# Fitting an antibody to a YokE-like PH domain

The surface this antibody Fv covers combines a loop bearing a phenylalanine and arginines, neighboring strands with aromatic and basic side chains, and the edge of a helix. It belongs to a YokE-like PH domain-containing protein from Microbispora.

Target sequence: MPLPSTVRERCRPFLDPDEVLHYLFPAYTQGANFIFAVTDRTITILHCGAFNRDRPKGVYARLPRATRIGPVNTNLDPVFRCNGMGYRVDDQYVSTILAADAEIAGAPVLPPDPEWET

Starting binder: VH: QVQLVESGGGLVQPGGSLRLSCAASGLTFGDDSMNWVRQAPGKGLEWVSVINYEGYINYADSVKGRFTISRHNSKNTLYLEMNSLRPEDTAVYYCARFENSPDEPSWVWGQGTTVTVSS VL: DIQLTQSPSSLSASVGDRVTITCQASQDIGNDLNWYQQKPGKAPKLLIYDASELQTGVPSRFSASGSGTDFTFTISSLQPEDIATYYCQHDGYFFEPRLTFGGGTKVEIK

Computed backbone of the complex, before any changes:
Amino acid sequence: MPLPSTVRERCRPFLDPDEVLHYLFPAYTQGANFIFAVTDRTITILHCGAFNRDRPKGVYARLPRATRIGPVNTNLDPVFRCNGMGYRVDDQYVSTILAADAEIAGAPVLPPDPEWET
Amino acid sequence: QVQLVESGGGLVQPGGSLRLSCAASGLTFGDDSMNWVRQAPGKGLEWVSVINYEGYINYADSVKGRFTISRHNSKNTLYLEMNSLRPEDTAVYYCARFENSPDEPSWVWGQGTTVTVSS
Amino acid sequence: DIQLTQSPSSLSASVGDRVTITCQASQDIGNDLNWYQQKPGKAPKLLIYDASELQTGVPSRFSASGSGTDFTFTISSLQPEDIATYYCQHDGYFFEPRLTFGGGTKVEIK
């Protein structure tokens, strides 16, 4: 599930020019907005600041692609813990996180699907 | 066509209380961050408080413990409850709304409501 | 907290003059600085966001530049309707959303 093309283009300068972007999703923690960019080589976490959810300002963290993003706890609003930080994510992106993690294991990638989110 | 209209200002004695309202029209709340910003007579702009689209709340140090921000999404109304008012709280109070947009950020301001704290 | 120091606090210039206002942040804020115009008796109006991006509908005589700690706002040819106070503003706090304003620069016509 892609973010709008304008948002994707704002994220590209923070990635290496030949990285292949597979997934983008927004995440939120403690009044700050972030965008997770999952590429063929990294998980790059971009910060957007407190107000503008669609304009990344810089790299908060750059993690090896093999880093697991989930599990996502869906008991209430969806949350996950990554790189020592807890994040909230919109329901529509839970399946994106599951798909990204499935690719680490080398298992067949199921399409992102609402059934994975529950 | 989003418009913000503040109300509830007036003259109050030190130690008194007021509740300000900011009514929005043209859009529903929920995806917006709402702020209160004040301007004392002849002075600059001073941020007072924020409530964001996720419900996170913050205050300027000068008002912490005395002011409470809240919103009622079904009424499209932002509130500021002001207690233990001081003469230095005298100002025009604006509400300011950040509208998140993939294309261009938007800050929409109301015209303000005046609070005077004086004996 | 981020502090923004605007200079000058006021200025007078003739119609057609170039006007320059500076804003200095107490620490590196990248390009996370906005510029506002407030005409007497009116609410503030956003002119420039992300240090240099002109809001749609704002005349091209307004411009701004800078990154990090030093920012500049310019009116290339001052017009009578530009009489206002101009503010820089930061809204990019990392984990505690808030707004910080500079002290303002009052621009008058000679």
């Amino acid at each position: 599930m892609p973010l709008p093309s304008t948002v994707r283009e704002r994220c590209r300068p923070f990635l290496d020019p030949d990285e292949v972007l597979h997934y983008l999703f927004p995440a939120y923690t403690q009044g700050a907005n972030f965008i997770f960019a999952v590429t063929d080589r990294t998980i790059t976490i971009l910060h957007c600041g407190a107000f503008n959810r669609d304009r990344p300002k810089g790299v908060y963290a750059r993690l090896p692609r093999a880093t697991r993003i989930g599990p996502v706890n869906t008991n209430l609003d969806p949350v996950f813990r990554c790189n020592g930080m807890g994040y909230r994510v919109d329901d529509q992106y839970v399946s994106t996180i599951l798909a990204a993690d499935a690719e680490i294991a080398g298992a067949p990638v199921l399409p992102p699907d609402p059934e994975w989110e529950t | 066509q989003v418009q913000l209209v503040e109300s509830g200002g007036g003259l109050v004695q030190p130690g008194g209380s007021l509740r300000l309202s900011c009514a929005a029209s043209g859009l529903t709340f929920g995806d917006d961050s709402m702020n209160w910003v004040r301007q004392a007579p002849g002075k600059g702009l001073e941020w007072v408080s924020v409530i964001n689209y996720e419900g996170y709340i913050n205050y300027a140090d000068s008002v912490k413990g005395r002011f409470t921000i809240s919103r009622h999404n079904s009424k499209n109304t932002l509130y500021l409850e002001m207690n233990s008012l001081r003469p230095e709280d005298t100002a025009v109070y604006y509400c300011a709304r950040f509208e998140n947009s993939p294309d261009e950020p938007s800050w929409v301001w109301g015209q303000g409501t005046t609070v005077t704290v004086s004996s | 907290d981020i502090q923004l120091t605007q200079s000058p606090s006021s200025l007078s210039a003739s119609v057609g003059d170039r006007v320059t206002i500076t804003c200095q942040a107490s620490q590196d804020i990248g390009n996370d600085l906005n510029w506002y115009q407030q005409k007497p008796g009116k609410a503030p109006k956003l002119l420039i966001y992300d240090a240099s991006e002109l809001q749609t509908g704002v005349p091209s005589r307004f411009s701004a530049s800078g990154s990090g700690t030093d920012f500049t706002f310019t009116i290339s040819s001052l017009q009578p309707e530009d009489i206002a106070t101009y503010y820089c503003q930061h809204d990019g706090y990392f984990f505690e959303p808030r707004l910080t304003f500079g002290g303002g620069t009052k621009v008058e016509i000679k």

Structures and mutation effects alike come from computer prediction, not measurement. Binder residues are marked HC (heavy chain) or LC (light chain), and all others are the target's. Numbering is sequential along each chain. The parent sequence is the best design so far.

## Design 1

Q: HC Y53 contacts target N33 and R53, HC N100 hydrogen-bonds to R53 and D54, HC P102 meets P4 and R10, and HC P105 rests on R55. What do HC Y53W, HC N100M, HC P102A and HC P105R do together?

A: The design is predicted to bind far more weakly and is dropped. No reliable pose emerges. Lost hydrogen bonds and a loop loosened by removing prolines may both contribute.

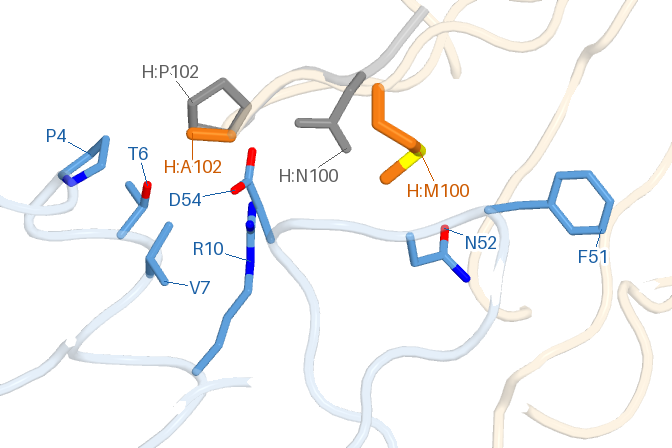
HC N100M and HC P102A near target P4, R10 and D54, with old side chains gray, new ones orange and target residues blue. Throughout, dashed lines are the polar contacts of just the one model drawn; only those that persist from model to model count as bonds in the text.

## Design 2

Q: LC D50 forms a salt bridge with target K57. How does LC D50N fare?

A: It comes out behind in the prediction, so aspartate stays. The binder's placement becomes uncertain. Asparagine is similar in size, which points to the lost charge.

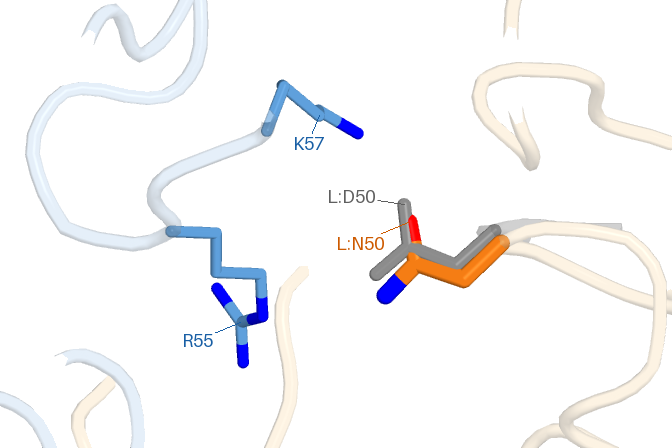
LC D50N laid onto the earlier pose, beside target R55 and K57.

## Design 3

Q: HC S101 grazes target D54 and R55, while HC P102 contacts P4 and hydrogen-bonds through its backbone to R10. What follows from HC S101N with HC P102Y?

A: The predicted effect is negative, and neither is kept. The asparagine skims D54, and the tyrosine reaches L3 and P4 but loses the R10 bond. Proline may hold the backbone in position.

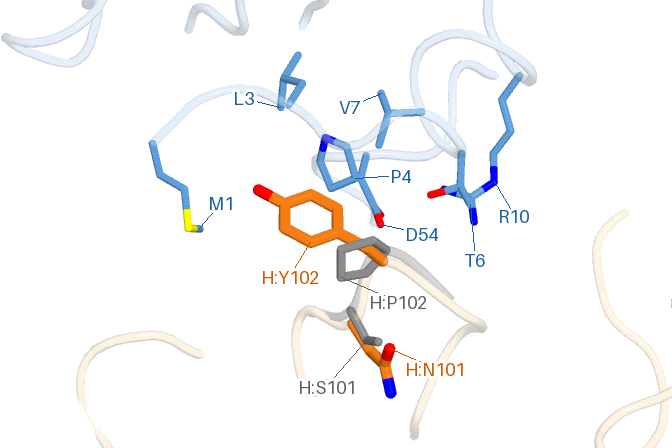
HC P102Y and HC S101N near target L3, P4, R10 and D54.

## Design 4

Q: HC E54 lies against target Y28 and salt-bridges R88, while LC G30 has no steady contact. What about HC E54M with LC G30L?

A: The pair is predicted to bind more tightly and enters the parent sequence. Methionine keeps the Y28 and R88 packing without the salt bridge, and leucine brushes H47 and K57. Added nonpolar surface at either site could be responsible.

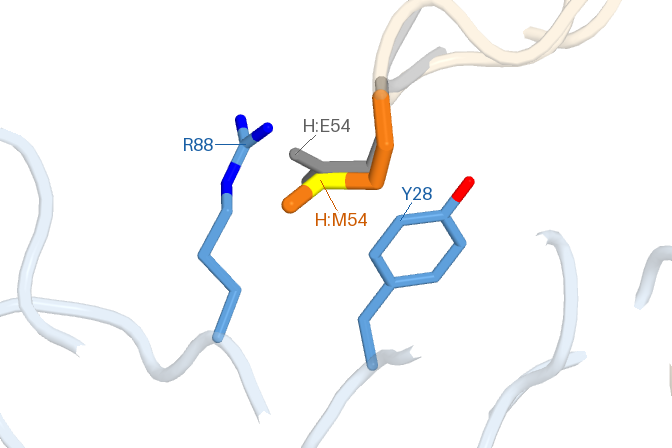
HC E54M beside target Y28 and R88.

## Design 5

Q: HC N52 now only brushes target Y28 and G31. What does HC N52D change?

A: It comes out ahead in the prediction and is carried forward. Aspartate sits against Y28 and hydrogen-bonds to it, plausibly because a carboxylate is a stronger acceptor for the tyrosine hydroxyl.

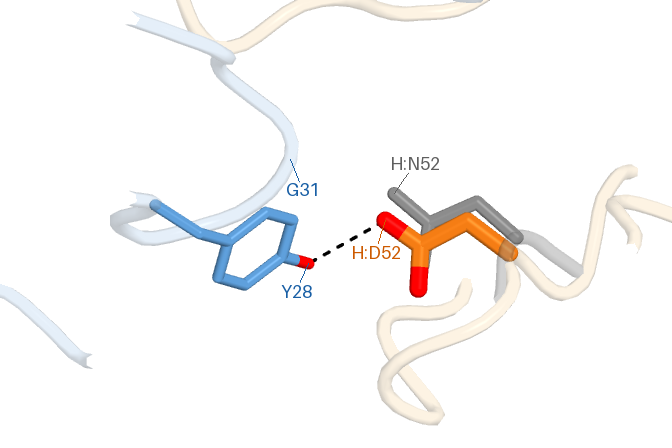
HC N52D beside target Y28 and G31.

## Design 6

Q: HC F98 presses against target F51 and N52. What happens when HC F98Y adds a hydroxyl?

A: Predicted binding is about unchanged, and the parent sequence stands. Tyrosine keeps the packing and hydrogen-bonds to N52, perhaps just repaying the cost of removing its hydroxyl from water.

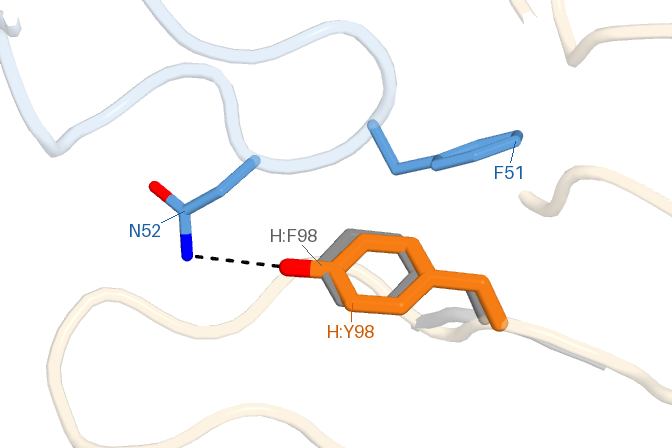
HC F98Y beside target F51 and N52.

## Design 7

Q: HC D52 hydrogen-bonds to target Y28, HC N100 to R53 and D54, and HC P102 to R10, while LC F95 covers T29, Q30, A32 and M85. How do HC D52I, HC N100A, HC P102I and LC F95W fare?

A: They fall far behind in the prediction and are discarded. The complex cannot be modelled with confidence. Removing polar partners is a likely cause, though no single mutation can be blamed.

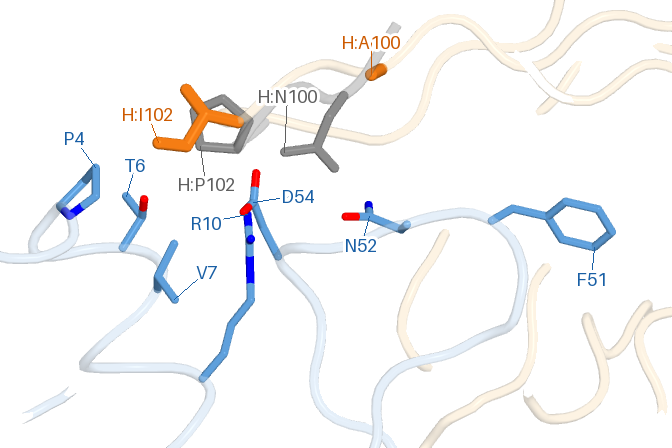
HC P102I and HC N100A near target P4, R10 and D54.

## Design 8

Q: HC N100 hydrogen-bonds to target D54 and the R53 backbone. What does HC N100W do alone?

A: The predicted effect is strongly negative, so asparagine remains. No dependable pose is found. Tryptophan probably cannot fit this polar spot or reproduce the amide's bonds.

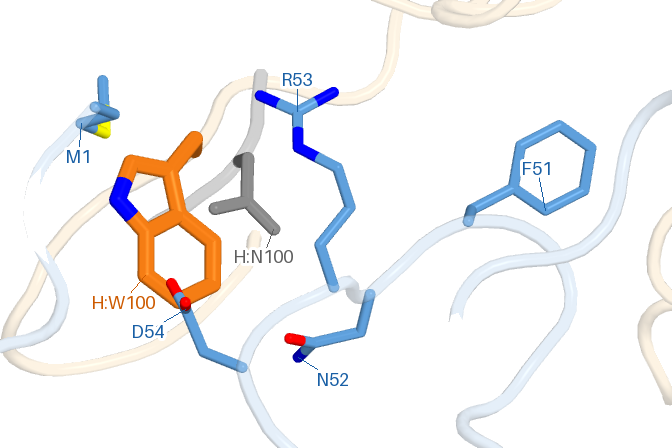
HC N100W laid onto the earlier pose, near target N52, R53 and D54.

## Design 9

Q: LC D91 lies against target F51. What is the effect of LC D91L?

A: Binding is predicted to weaken, and the mutation is dropped. Leucine still meets F51, so the contacts leave the loss unexplained.

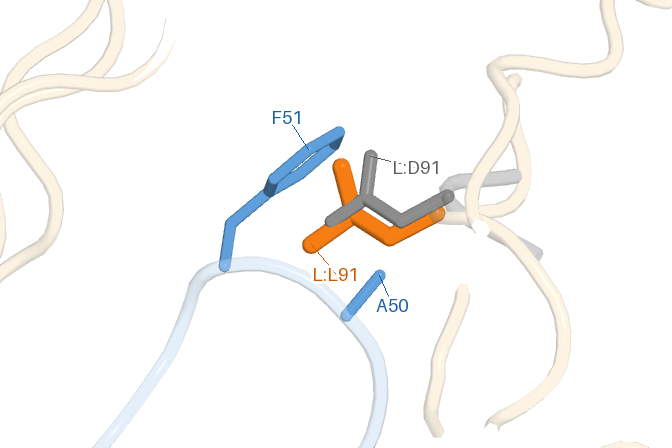
LC D91L beside target A50 and F51.

## Design 10

Q: HC Y53 contacts target Y28, N33 and R53, and HC F98 meets F51 and N52. LC N31 hydrogen-bonds to K57, and LC F94 rests on H47 and Y60. What comes of HC Y53R, HC F98Y, LC N31D and LC F94P?

A: This design is predicted to bind more tightly and becomes the parent sequence. HC R53 keeps the N33 hydrogen bond despite the like charge of target R53, and HC Y98 preserves the packing. LC D31 salt-bridges K57. LC P94 makes little contact, but neighboring LC Y93 gains a backbone-to-backbone hydrogen bond with A50. That bond and the new charge pair may explain the gain, though neither is isolated.

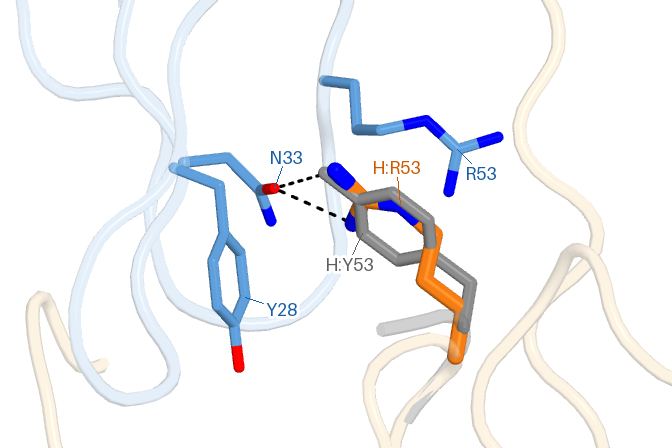
HC Y53R beside target Y28, N33 and R53.

## Design 11

Q: HC G30 has no lasting target contact, and LC L99 touches target F51. How do HC G30S and LC L99V compare?

A: They come out behind in the prediction and are left out. Serine finds no partner. Valine still reaches F51, but its shorter side chain may fit less snugly.

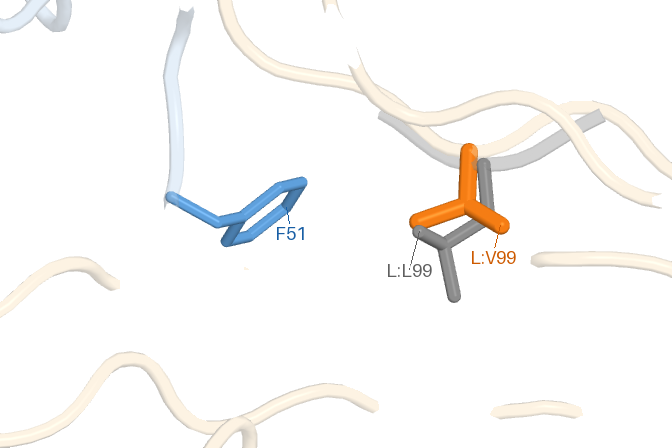
LC L99V beside target F51.

## Design 12

Q: HC Y98 lies against target F51 and N52. What does HC Y98Q do?

A: It is predicted to bind more weakly, so tyrosine stays. Glutamine retains F51 but loses N52, and the salt bridges from LC D31 and LC D50 to K57 disappear. Since phenylalanine and tyrosine fare alike, the ring seems to be what matters.

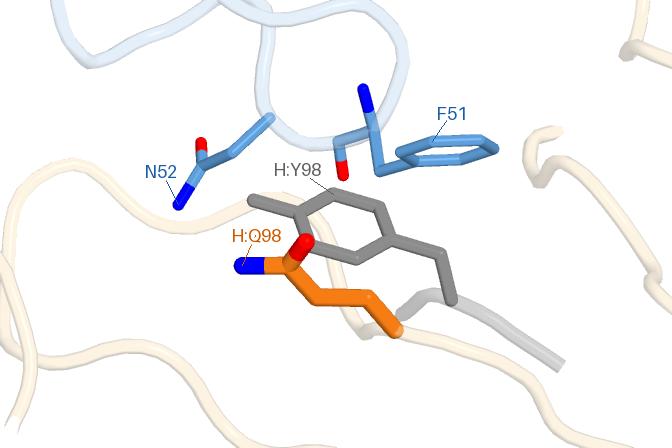
HC Y98Q beside target F51 and N52.

## Design 13

Q: LC G92 skims target G49, and LC R98 hardly reaches F51. What happens with LC G92A and LC R98L?

A: The predicted effect is negative, and the parent sequence stands. Alanine still skims G49, while leucine settles against A50 and F51. Elsewhere, HC P102 loses its packing with P4 and D54, which may outweigh the local gain.

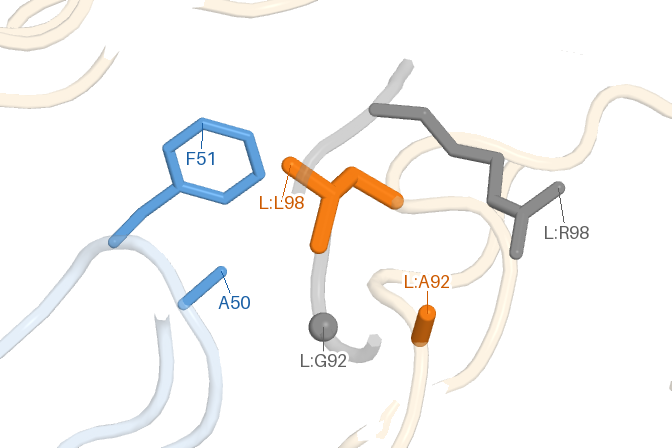
LC R98L and LC G92A near target A50 and F51.

## Design 14

Q: HC Y56 covers target Q30 and G31. How does HC Y56W fare?

A: Tryptophan comes out behind in the prediction and is not kept. It covers the same residues, so the contacts offer no clear reason.

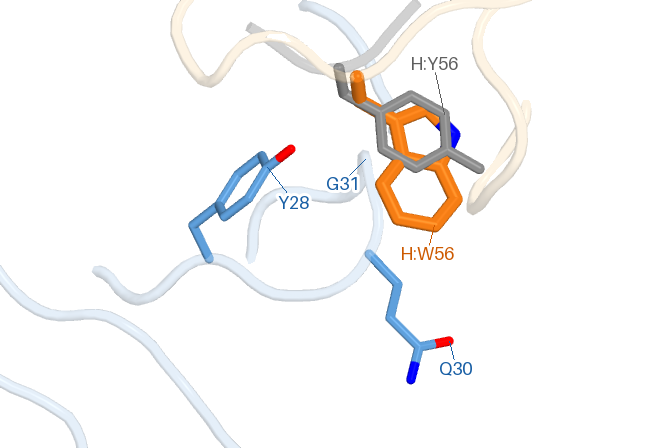
HC Y56W beside target Y28, Q30 and G31.

## Design 15

Q: HC M54 rests against target Y28 and R88. What follows from HC M54K?

A: The prediction is roughly level, and methionine stays. Lysine keeps the Y28 contact, salt-bridges D90 and hydrogen-bonds through its backbone to R88. Repulsion from R88 may cancel those additions.

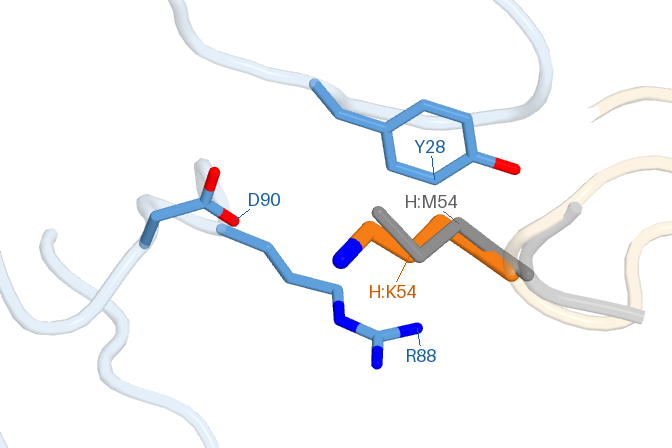
HC M54K beside target Y28, R88 and D90.

## Design 16

Q: HC S101 lightly touches target D54, and LC L30 leans on K57. What do HC S101K and LC L30R bring?

A: Weaker binding is predicted, and both are dropped. The lysine only grazes D54. The arginine hydrogen-bonds to the K57 backbone, but LC D31 loses its salt bridge. Extra positive charge may suit this basic patch poorly.

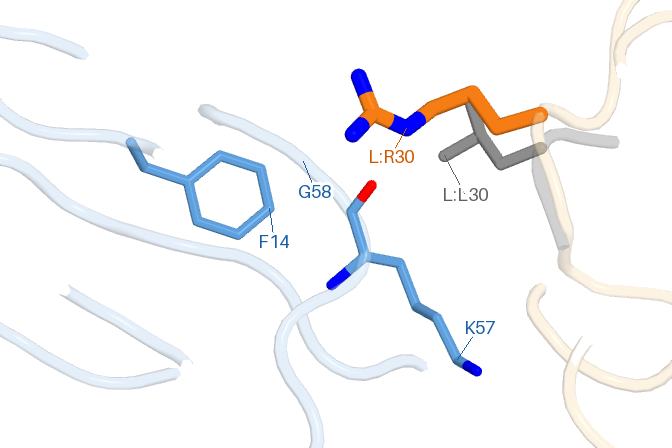
LC L30R near target F14, K57 and G58.

## The resulting binder

Design 10 is the best overall, carrying HC N52D, HC Y53R, HC E54M, HC F98Y, LC G30L, LC N31D and LC F94P. It is predicted to bind far more tightly than the start, with moderate confidence in the modelled interface.

Final sequence: VH: QVQLVESGGGLVQPGGSLRLSCAASGLTFGDDSMNWVRQAPGKGLEWVSVIDRMGYINYADSVKGRFTISRHNSKNTLYLEMNSLRPEDTAVYYCARYENSPDEPSWVWGQGTTVTVSS VL: DIQLTQSPSSLSASVGDRVTITCQASQDILDDLNWYQQKPGKAPKLLIYDASELQTGVPSRFSASGSGTDFTFTISSLQPEDIATYYCQHDGYPFEPRLTFGGGTKVEIK

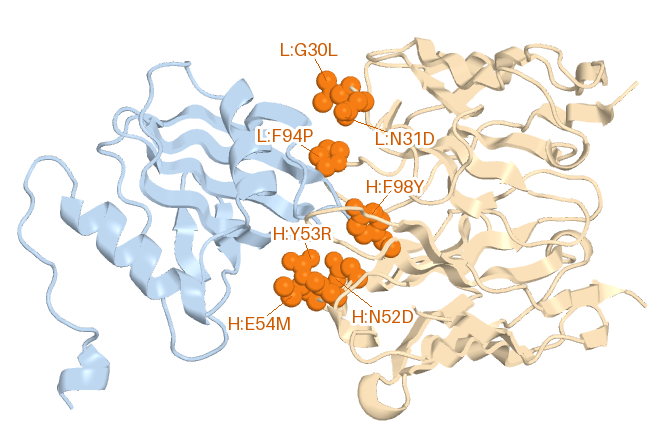
The whole final complex, with the target pale blue, the binder pale orange and side chains that differ from the start as orange spheres.

## What the target wants

The predictions favor enclosing target F51 with an aromatic ring at HC 98, supported by HC W107, LC P97 and LC L99. Beside this pocket, they favor a small amide at HC 100 for target R53 and D54, and proline at HC 102.

Target K57 is best met by acidic residues at LC 31, LC 32 and LC 50, with the most direct evidence at LC 50. At target Y28, the predictions favor aspartate at HC 52 and accept methionine or lysine at HC 54. HC Y56 and LC F95 add aromatic cover over target Q30 to F34.

The predictions argue against bulk at HC 100, removing the ring at HC 98, neutralizing LC D50 and, less certainly, adding positive charge near K57. Greater hydrophobicity is no general remedy, since LC D91L and HC Y56W keep their contacts yet are predicted to bind more weakly.